Q: The target is a BON domain-containing protein from Pyxidicoccus, possibly a single domain of it: MLPQHRVGRLRQLLATDPRTNLLDVQLRITGNRVFIAGRVESDSLRAAVEQVVREALPPEMQVVNNLSVTAYVP

The starting antibody Fv, numbered sequentially along each chain, is: VH: EVQLEESGPELVKPGASVKISCKASGYTYTDADMNWLRQKPGQGLEWIGWVFVEFTIYNEKFKDKATLTADTSSSIVYMHLSSLTSDDNAVYFCTRNDQETNKYYWGEGTLLTVSS VL: DILMTQTPLSLPVSLGDQASISCRSSQSLVDSDGDDNLEWYLQKPGQSPTLLIYKASNRASGVPDRFSGSGSGTDFTLKISRVEAEDLGVYYCFQEGDDTYTFGAGTKLEVK

This is the structural model for those sequences.
């Protein structure tokens, strides 16, 4: 098992943190980098995901946030 | 259950290009997170690179030979190999290390034969 | 790139013997969680490789307990306590300690 605890923990944090509450963000960790991909509904949510991830990881980890923002109109 | 299905064997001429695919099935969500490896006849395993959604990282040896792309909506990843020679004769594997479940998946391999 | 040096390249054994295979990396494979990002694979003739050990010491699902991995940092060992005929093949170590990944050259376990 690669650093699967870290990805699983990050997904659980993103799902339960009131700032994000997200289930379908894609994550991959390699070396000292974490890659974030997927789609979110706002710039504020994109920033919140990055913040939750940064708080959960050592400060030397680089966060590569490639979340795209798609604001749907109902 | 997760399965990786590679495209079938390829027989090509020197100088040609080929595009090998790997389709992931059995996931509850679609993504594109895949490694590509090769194994020449009677030789060891070589890592070519990985693709994760839009991110790619390559083994320096293969950066001018291979191009990895992904279609996340269909959970298919592709490896394009260019300027083929007999040195590229090998079985090419796609693999996935699922970082959430700690499970590793391997495709059956794609035999590439570059014949002169 | 991280170089992986695997020894021996060929390991003849009698069935029932213990076997020991070494893998050494040019850089530490320890991540920020303290896990070593080192795997061991077995490839039997005509088959795809199968995972034996992940994070240096954890057996993958379905792998018999006669397989054990040890080591940390740059020096890793795979041991087979009692070699069986089904264990014969080529063993590879594989590192995921940085952005680029590397296999060892392989160790052929064969009956002497």
């Amino acid at each position: 098992m690669l650093p699967q605890h870290r990805v699983g923990r990050l997904r659980q944090l993103l799902a339960t943190d009131p700032r994000t509450n997200l289930l379908d963000v894609q994550l991959r960790i390699t070396g000292n980098r974490v890659f974030i991909a997927g789609r979110v509904e706002s710039d504020s949510l994109r920033a919140a995901v990055e913040q939750v991830v940064r708080e959960a990881l050592p400060p030397e980890m680089q966060v590569v946030n490639n979340l795209s923002v798609t604001a749907y109109v109902p | 259950e997760v399965q990786l299905e590679e495209s079938g064997p390829e027989l090509v001429k020197p100088g040609a290009s080929v595009k090998i695919s790997c389709k992931a099935s059995g996931y509850t969500y679609t993504d594109a997170d895949m490694n590509w490896l090769r194994q020449k006849p009677g030789q060891g395993l070589e890592w070519i690179g990985w693709v994760f959604v839009e991110f790619t990282i390559y083994n320096e040896k293969f950066k001018d030979k291979a191009t990895l792309t992904a279609d996340t909506s269909s959970s298919i990843v592709y490896m394009h190999l260019s300027s083929l020679t007999s040195d590229d004769n090998a079985v090419y594997f796609c693999t996935r290390n699922d970082q959430e479940t700690n499970k590793y998946y391997w495709g059956e391999g794609t035999l590439l034969t570059v014949s002169s | 790139d991280i170089l992986m040096t695997q020894t021996p390249l060929s390991l003849p054994v009698s069935l029932g013997d213990q076997a020991s295979i070494s893998c050494r990396s040019s850089q530490s494979l320890v991540d920020s969680d303290g896990d070593d990002n080192l795997e061991w694979y077995l490839q039997k003739p005509g088959q795809s490789p199968t995972l034996l050990i992940y994070k240096a010491s954890n057996r993958a699902s379905g792998v018999p307990d006669r397989f054990s991995g040890s080591g940390s940092g740059t020096d890793f060992t795979l041991k087979i306590s009692r070699v069986e005929a089904e264990d014969l093949g080529v063993y590879y170590c594989f590192q995921e300690g940085d952005d680029t990944y590397t296999f060892g050259a392989g160790t052929k376990l064969e009956v002497k």

A: Every structure and outcome here is a computed prediction, not a measurement.

Q: The first trial is light Glu96Leu + Gly97Leu. Glu96 has no lasting target contact, and Gly97 grazes target Gly31. Is complex formation predicted to be favoured or disfavoured?

A: Neither; it is about the same, so the starting sequence remains the working design. Light Leu97 forms a backbone hydrogen bond with target Gly31, but bonds to target Gln4 and Arg6 disappear elsewhere, perhaps cancelling the gain.

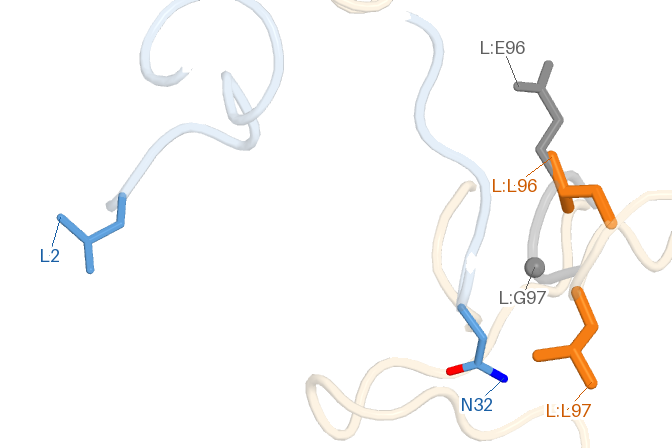
Light Glu96Leu + Gly97Leu, with old side chains gray, new ones orange, and target Leu2 and Asn32 blue. In every panel, a dashed line is a polar contact in that particular model; a bond that most other predictions lack is treated as absent in the text.

Q: Heavy Phe52 lies against target Gln26, Leu27, Arg28, Phe35 and Ala37. With Phe52Lys, would binding suffer?

A: Yes, predicted binding suffers badly, and no reliable pose emerges. Lysine probably cannot match the ring's broad packing, and it would bring positive charge near target Arg28.

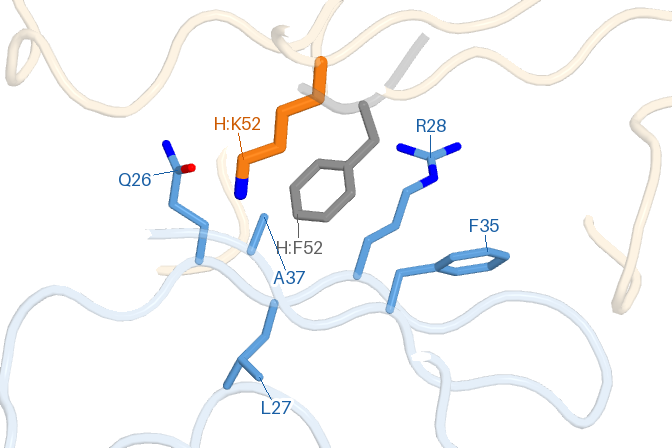
Heavy Phe52Lys, overlaid on the earlier pose, with target Gln26, Leu27, Arg28, Phe35 and Ala37.

Q: Next is heavy Trp50Tyr + Glu54Gln. Trp50 covers target Arg28, Thr30 and Phe35, while Glu54 hydrogen-bonds to target Asn66. True or false: this would favour binding.

A: False; it is predicted to disfavour binding strongly, leaving the pose uncertain. The smaller ring may cover that surface poorly, though either replacement could be responsible.

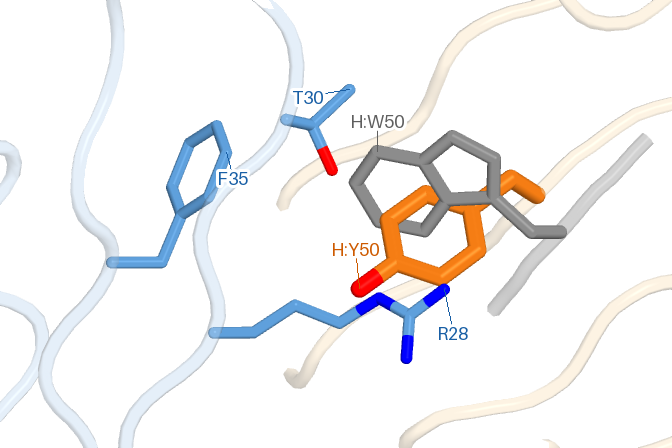
Heavy Trp50Tyr with target Arg28, Thr30 and Phe35.

Q: Light Asp98 only brushes target Thr30 and Gly31. Is Asp98Gly beneficial, detrimental or neutral?

A: Neutral in the prediction, so it is not kept. Glycine still brushes target Gly31, while heavy Asp31 gains salt bridges to target Arg11 and Arg28 and heavy Glu100 loses packing. The removed side chain seems to contribute little here.

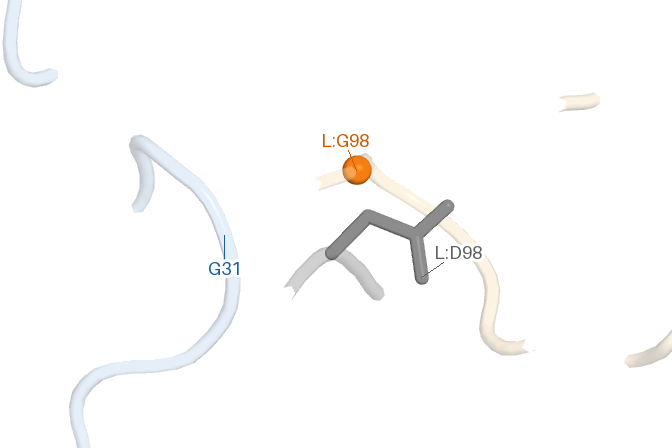
Light Asp98Gly with target Gly31.

Q: Take heavy Asp98Trp + light Asp99Asn. The heavy aspartate grazes target Gln4; the light one hydrogen-bonds to target Thr30 and forms a salt bridge with Arg33. Is the variant tighter or looser than the working design?

A: Looser, as modelled. The tryptophan finds no stable contact, the asparagine only skims target Arg33, and heavy Arg96 sits near the like-charged target Arg28. Added bulk or the removal of two negative charges facing a basic surface could be responsible.

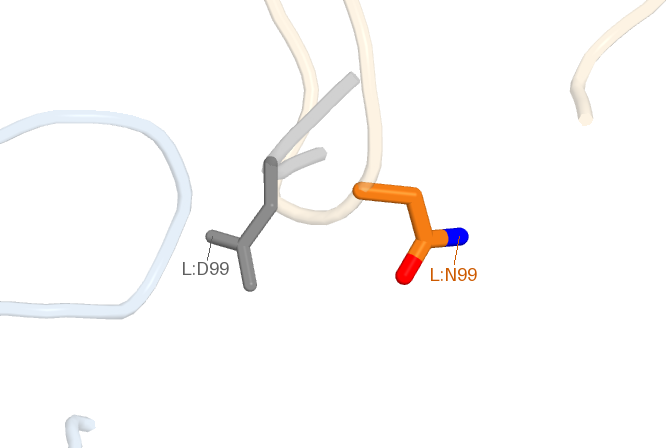
Light Asp99Asn, with the old binder overlaid on the new pose and no target residue near enough to draw.

Q: Does heavy Phe52Tyr + light Ser32Asp cost any binding? Phe52 occupies the patch around target Arg28 and Phe35; Ser32 hydrogen-bonds to target Arg6 and touches Pro58.

A: Yes, much of the predicted binding is lost, with no dependable pose. The added hydroxyl may fit poorly in a snug site, but its effect cannot be separated from the aspartate's.

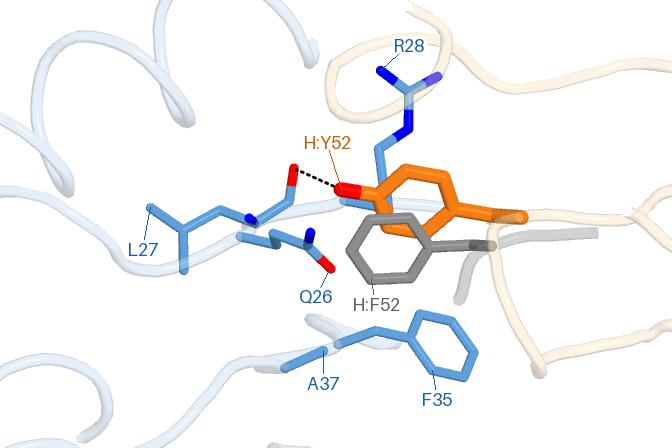
Heavy Phe52Tyr with target Gln26, Leu27, Arg28, Phe35 and Ala37.

Q: Heavy Tyr29 just reaches target Arg11. Does Tyr29Phe favour or disfavour complex formation?

A: It is predicted to favour it, and this becomes the working design. Phenylalanine makes no persistent target contact. Heavy Val53 gains packing against target Gln26, while some contacts with target Pro3 and Gln4 go. These shifts do not explain the improvement.

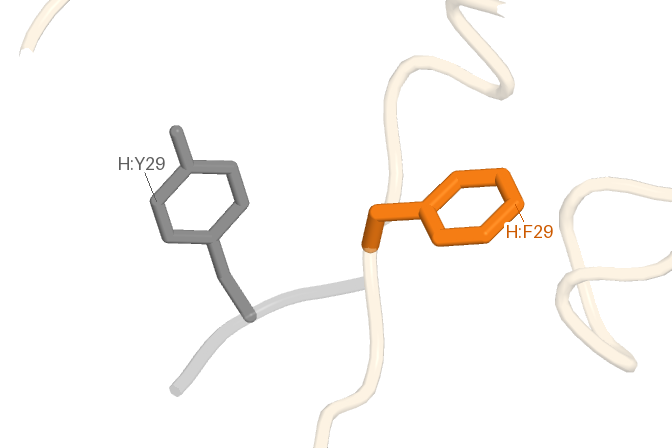
Heavy Tyr29Phe, with the old binder overlaid on the new pose and no target residue near enough to draw.

Q: Heavy Phe55 rests on target Phe35, Val64 and Asn66, and heavy Asn102 grazes target His5. Would binding suffer with Phe55Met + Asn102Asp?

A: No, it is expected to hold steady, and the working design stays. Methionine keeps target Phe35 and Asn66 but loses Val64, while the aspartate hydrogen-bonds to target His5. A flexible hydrophobic side chain can apparently stand in for this ring.

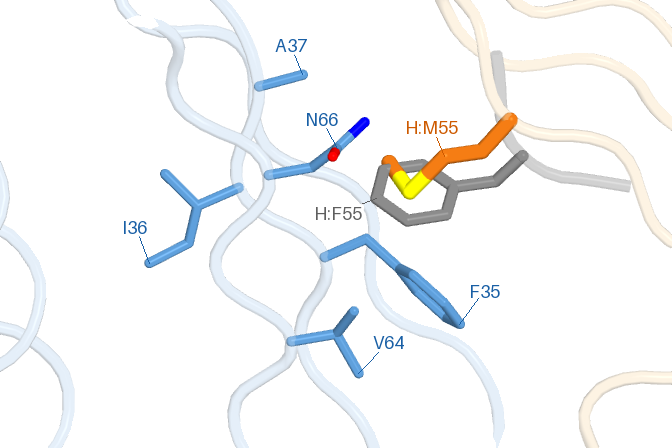
Heavy Phe55Met with target Phe35, Val64, Asn66 and their neighbours.

Q: Light Ser32 now touches target Pro58 and Met61. True or false: Ser32Ala would favour binding.

A: False; predicted binding is essentially unaffected, so serine stays. Alanine touches target Pro58 and Glu60, suggesting the hydroxyl is dispensable.

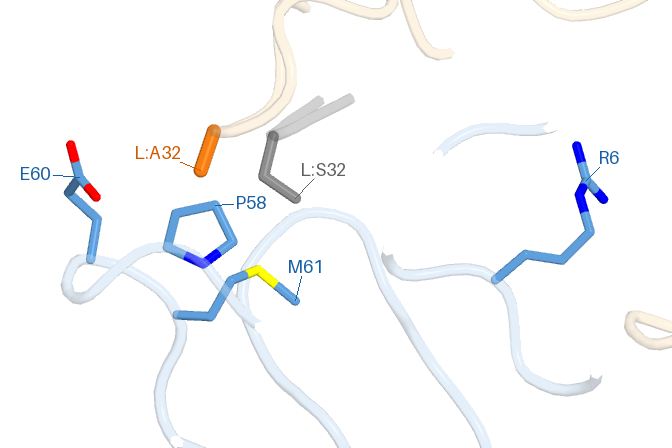
Light Ser32Ala with target Arg6, Pro58, Glu60 and Met61.

Q: In heavy Ile57Arg + light Asp33Met, the isoleucine scarcely reaches target Arg33, and the aspartate leans on target Arg6. Beneficial, detrimental or neutral?

A: Beneficial by prediction, and both replacements enter the working design. Heavy Arg57 lies against target Phe35, while light Met33 keeps target Arg6 and adds Pro58 and Met61. Broader nonpolar packing is a plausible reason, though neither replacement can be credited alone.

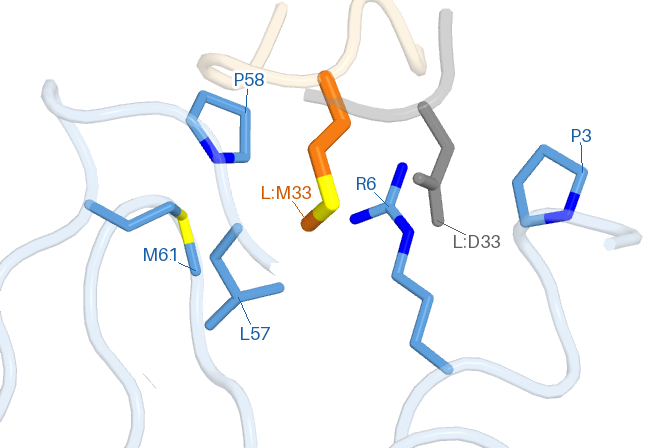
Light Asp33Met with target Pro3, Arg6, Leu57, Pro58 and Met61.

Q: Consider heavy Arg57Ser + light Asp99Tyr. Arg57 touches target Phe35, and Asp99 bonds to target Thr30 and Arg33. Tighter or looser?

A: Neither; computed affinity roughly matches the working design, which stays. Serine loses contact, but tyrosine settles against target Arg33 and Phe35. Its packing may compensate for the lost hydrogen bond and salt bridge.

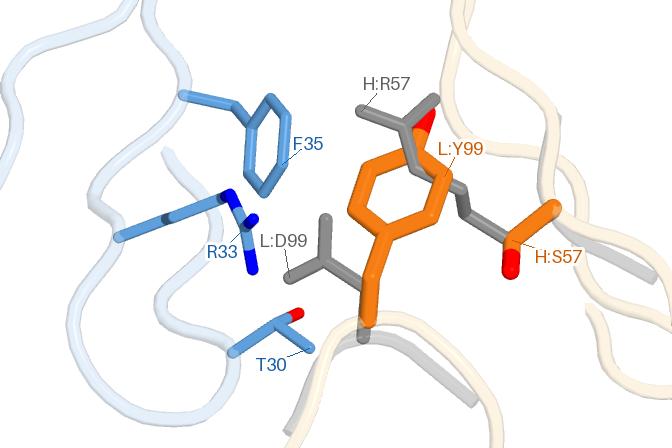
Heavy Arg57Ser + light Asp99Tyr with target Thr30, Arg33 and Phe35.

Q: Does heavy Trp50Met + light Asp31Tyr cost anything? Trp50 spans target Arg28, Thr30 and Phe35, and Asp31 forms a salt bridge with target Arg6.

A: Yes, predicted binding falls sharply. Methionine retains only target Arg28, and tyrosine trades the salt bridge for packing against target Gly31 and Asn32. Heavy Arg57 also comes near the like-charged target Arg33. Lost aromatic coverage and poorer charge pairing may both contribute.

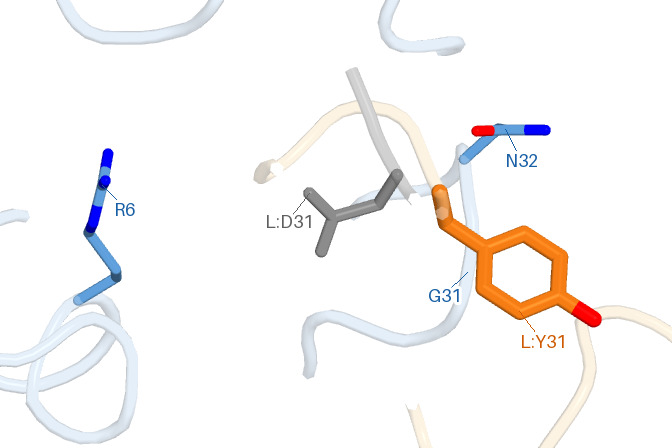
Light Asp31Tyr with target Arg6, Gly31 and Asn32.

Q: Light Asp35 touches target Pro3 and pairs with Arg6; light Tyr101 hydrogen-bonds to target Arg28. Is complex formation favoured or disfavoured by Asp35Asn + Tyr101Lys?

A: Strongly disfavoured, according to the prediction, with no trustworthy pose. Removing an acid and adding a base probably suits these two target arginines poorly, though each replacement's share is unknown.

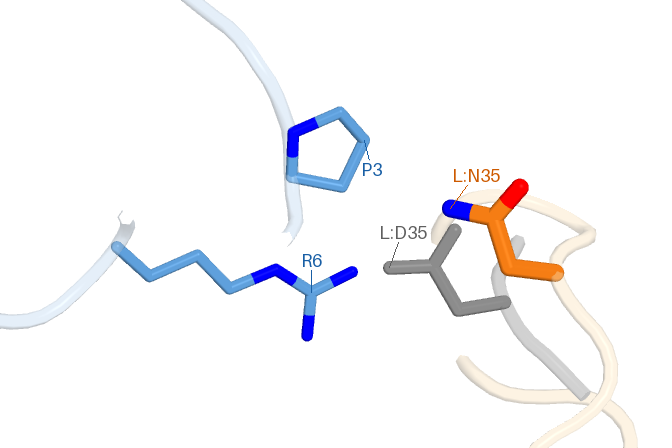
Light Asp35Asn, overlaid on the earlier pose, with target Pro3 and Arg6.

Q: Next is heavy Phe55Leu + Gln99Ile. Phe55 contacts target Phe35, Val64 and Asn66. Gln99 lies against target Val7 and Arg28 and hydrogen-bonds to the backbone of Ile29. Would binding suffer?

A: Yes, modelled binding suffers greatly. Leucine keeps only target Phe35, and isoleucine touches only target Gln4. Since methionine is tolerated at heavy position 55, suspicion leans toward losing the glutamine, whose hydrogen bond isoleucine's side chain cannot make.

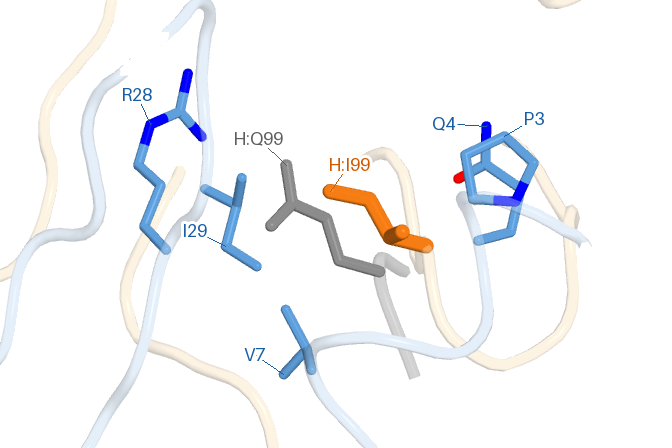
Heavy Gln99Ile with target Pro3, Gln4, Val7, Arg28 and Ile29.

Q: In heavy Phe55Tyr + light Ser32Tyr, Phe55 starts with those same contacts, while Ser32 hydrogen-bonds to target Asn32 and touches Glu60 and Met61. True or false: this would favour binding.

A: False; predicted binding hardly moves, and neither is kept. Heavy Tyr55 adds hydrogen bonds to the target backbone at Ile36, Val64 and Asn66, and light Tyr32 rests against target Asn32 and Glu60. The new bonds may merely repay the cost of displacing water.

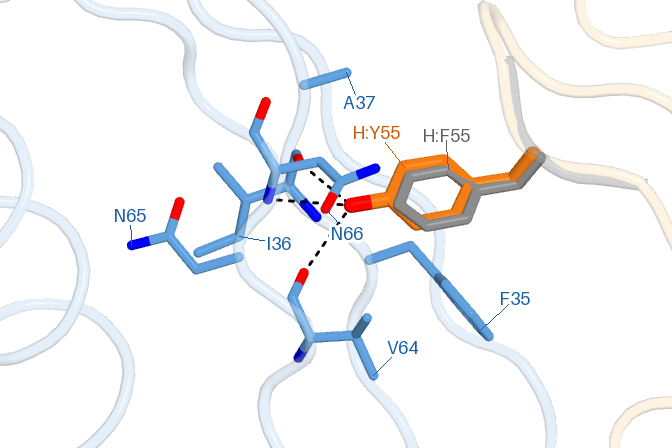
Heavy Phe55Tyr with target Phe35, Ile36, Val64, Asn66 and their neighbours.

Q: Heavy Trp50 covers target Arg28, Thr30 and Phe35, and light Asp98 now forms a salt bridge with target Arg33. Which label fits heavy Trp50Glu + light Asp98Leu: beneficial, detrimental or neutral?

A: Detrimental, with a large predicted loss and no convincing pose. All three trials replacing this tryptophan fare badly, suggesting that its broad ring matters, although each includes a second replacement.

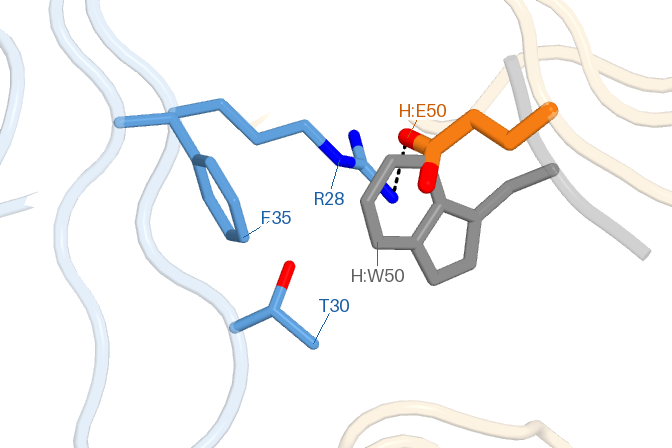
Heavy Trp50Glu with target Arg28, Thr30 and Phe35.

Q: Is heavy Thr30Lys + light Ser32Ala tighter or looser? Thr30 hydrogen-bonds to target Gln26; Ser32 bonds to target Asn32 and touches Glu60 and Met61.

A: Tighter, as computed, and both join the working design. Lysine forms a salt bridge with target Asp24. Alanine keeps the backbone bond to target Asn32 and nestles against Pro58 and Met61, while light Asp98 gains a backbone bond to target Thr30. The salt bridge may matter more, since the alanine alone is neutral, albeit in an earlier design.

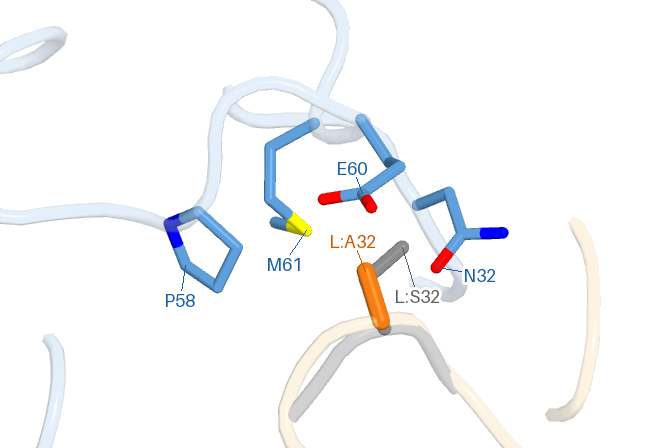
Light Ser32Ala with target Asn32, Pro58, Glu60 and Met61.

Q: Does heavy Asn35Glu + light Ala32Leu cost any binding? Asn35 grazes target Arg28, and Ala32 contacts target Asn32, Pro58 and Met61.

A: Yes, predicted binding drops, even though glutamate forms a salt bridge with target Arg28 and leucine adds packing against target Asn32 and Glu60. Light Asp98 loses its backbone bond to target Thr30, but the contacts do not clearly explain the decline.

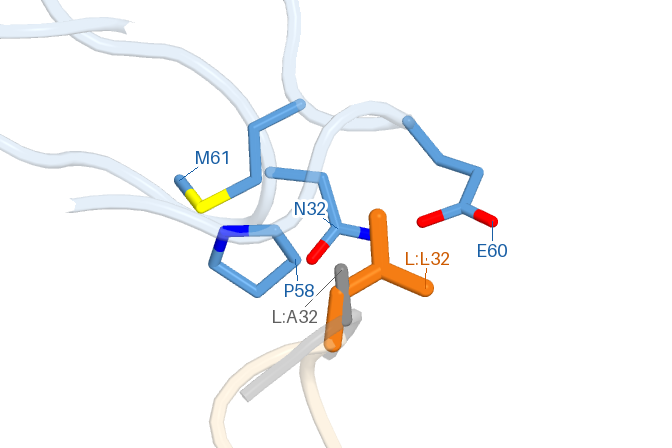
Light Ala32Leu with target Asn32, Pro58, Glu60 and Met61.

Q: Which design is best overall?

A: The one carrying heavy Tyr29Phe + Thr30Lys + Ile57Arg and light Ser32Ala + Asp33Met. It is predicted to bind far better than the start, with a confidently modelled interface: VH: EVQLEESGPELVKPGASVKISCKASGYTFKDADMNWLRQKPGQGLEWIGWVFVEFTRYNEKFKDKATLTADTSSSIVYMHLSSLTSDDNAVYFCTRNDQETNKYYWGEGTLLTVSS VL: DILMTQTPLSLPVSLGDQASISCRSSQSLVDAMGDDNLEWYLQKPGQSPTLLIYKASNRASGVPDRFSGSGSGTDFTLKISRVEAEDLGVYYCFQEGDDTYTFGAGTKLEVK

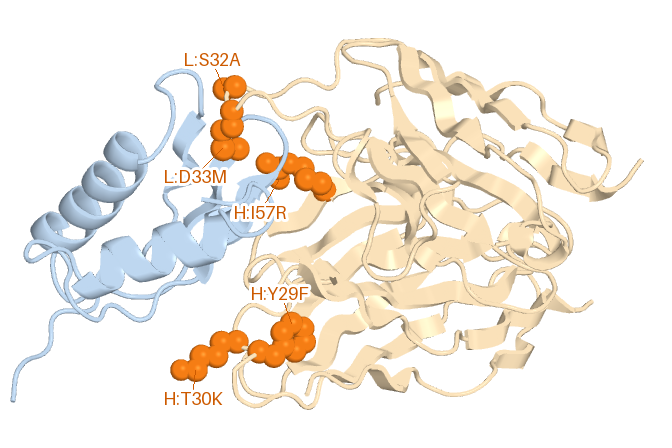
The whole final complex, with the target pale blue, the binder pale orange, and side chains differing from the start as orange spheres.

Q: What does this target want from a binder?

A: The predictions favour an aromatic core, heavy Trp50 and Phe52, over the target strands bearing Arg28 and Phe35. Around it they favour polar partners: heavy Gln99 for the backbone of target Ile29, and light Tyr101 for target Arg28. Acids meet the target's arginines, with heavy Asp33 at Arg28, heavy Glu100 at Arg11 and light Asp35 at Arg6.

The predicted gains come at the edges, in pairs: heavy Lys30 facing target Asp24 together with light Ala32, and heavy Arg57 on target Phe35 together with light Met33 on target Pro58 and Met61. Heavy Phe29 helps without steady contact. Heavy position 55 accepts methionine or tyrosine, and light positions 32, 98 and 99 allow some variation.

The predictions argue against replacing the core aromatics, stripping their polar neighbours, or putting positive charge near target Arg28, although most of that evidence comes from paired replacements. An extra hydrogen bond or salt bridge does not by itself promise tighter predicted binding.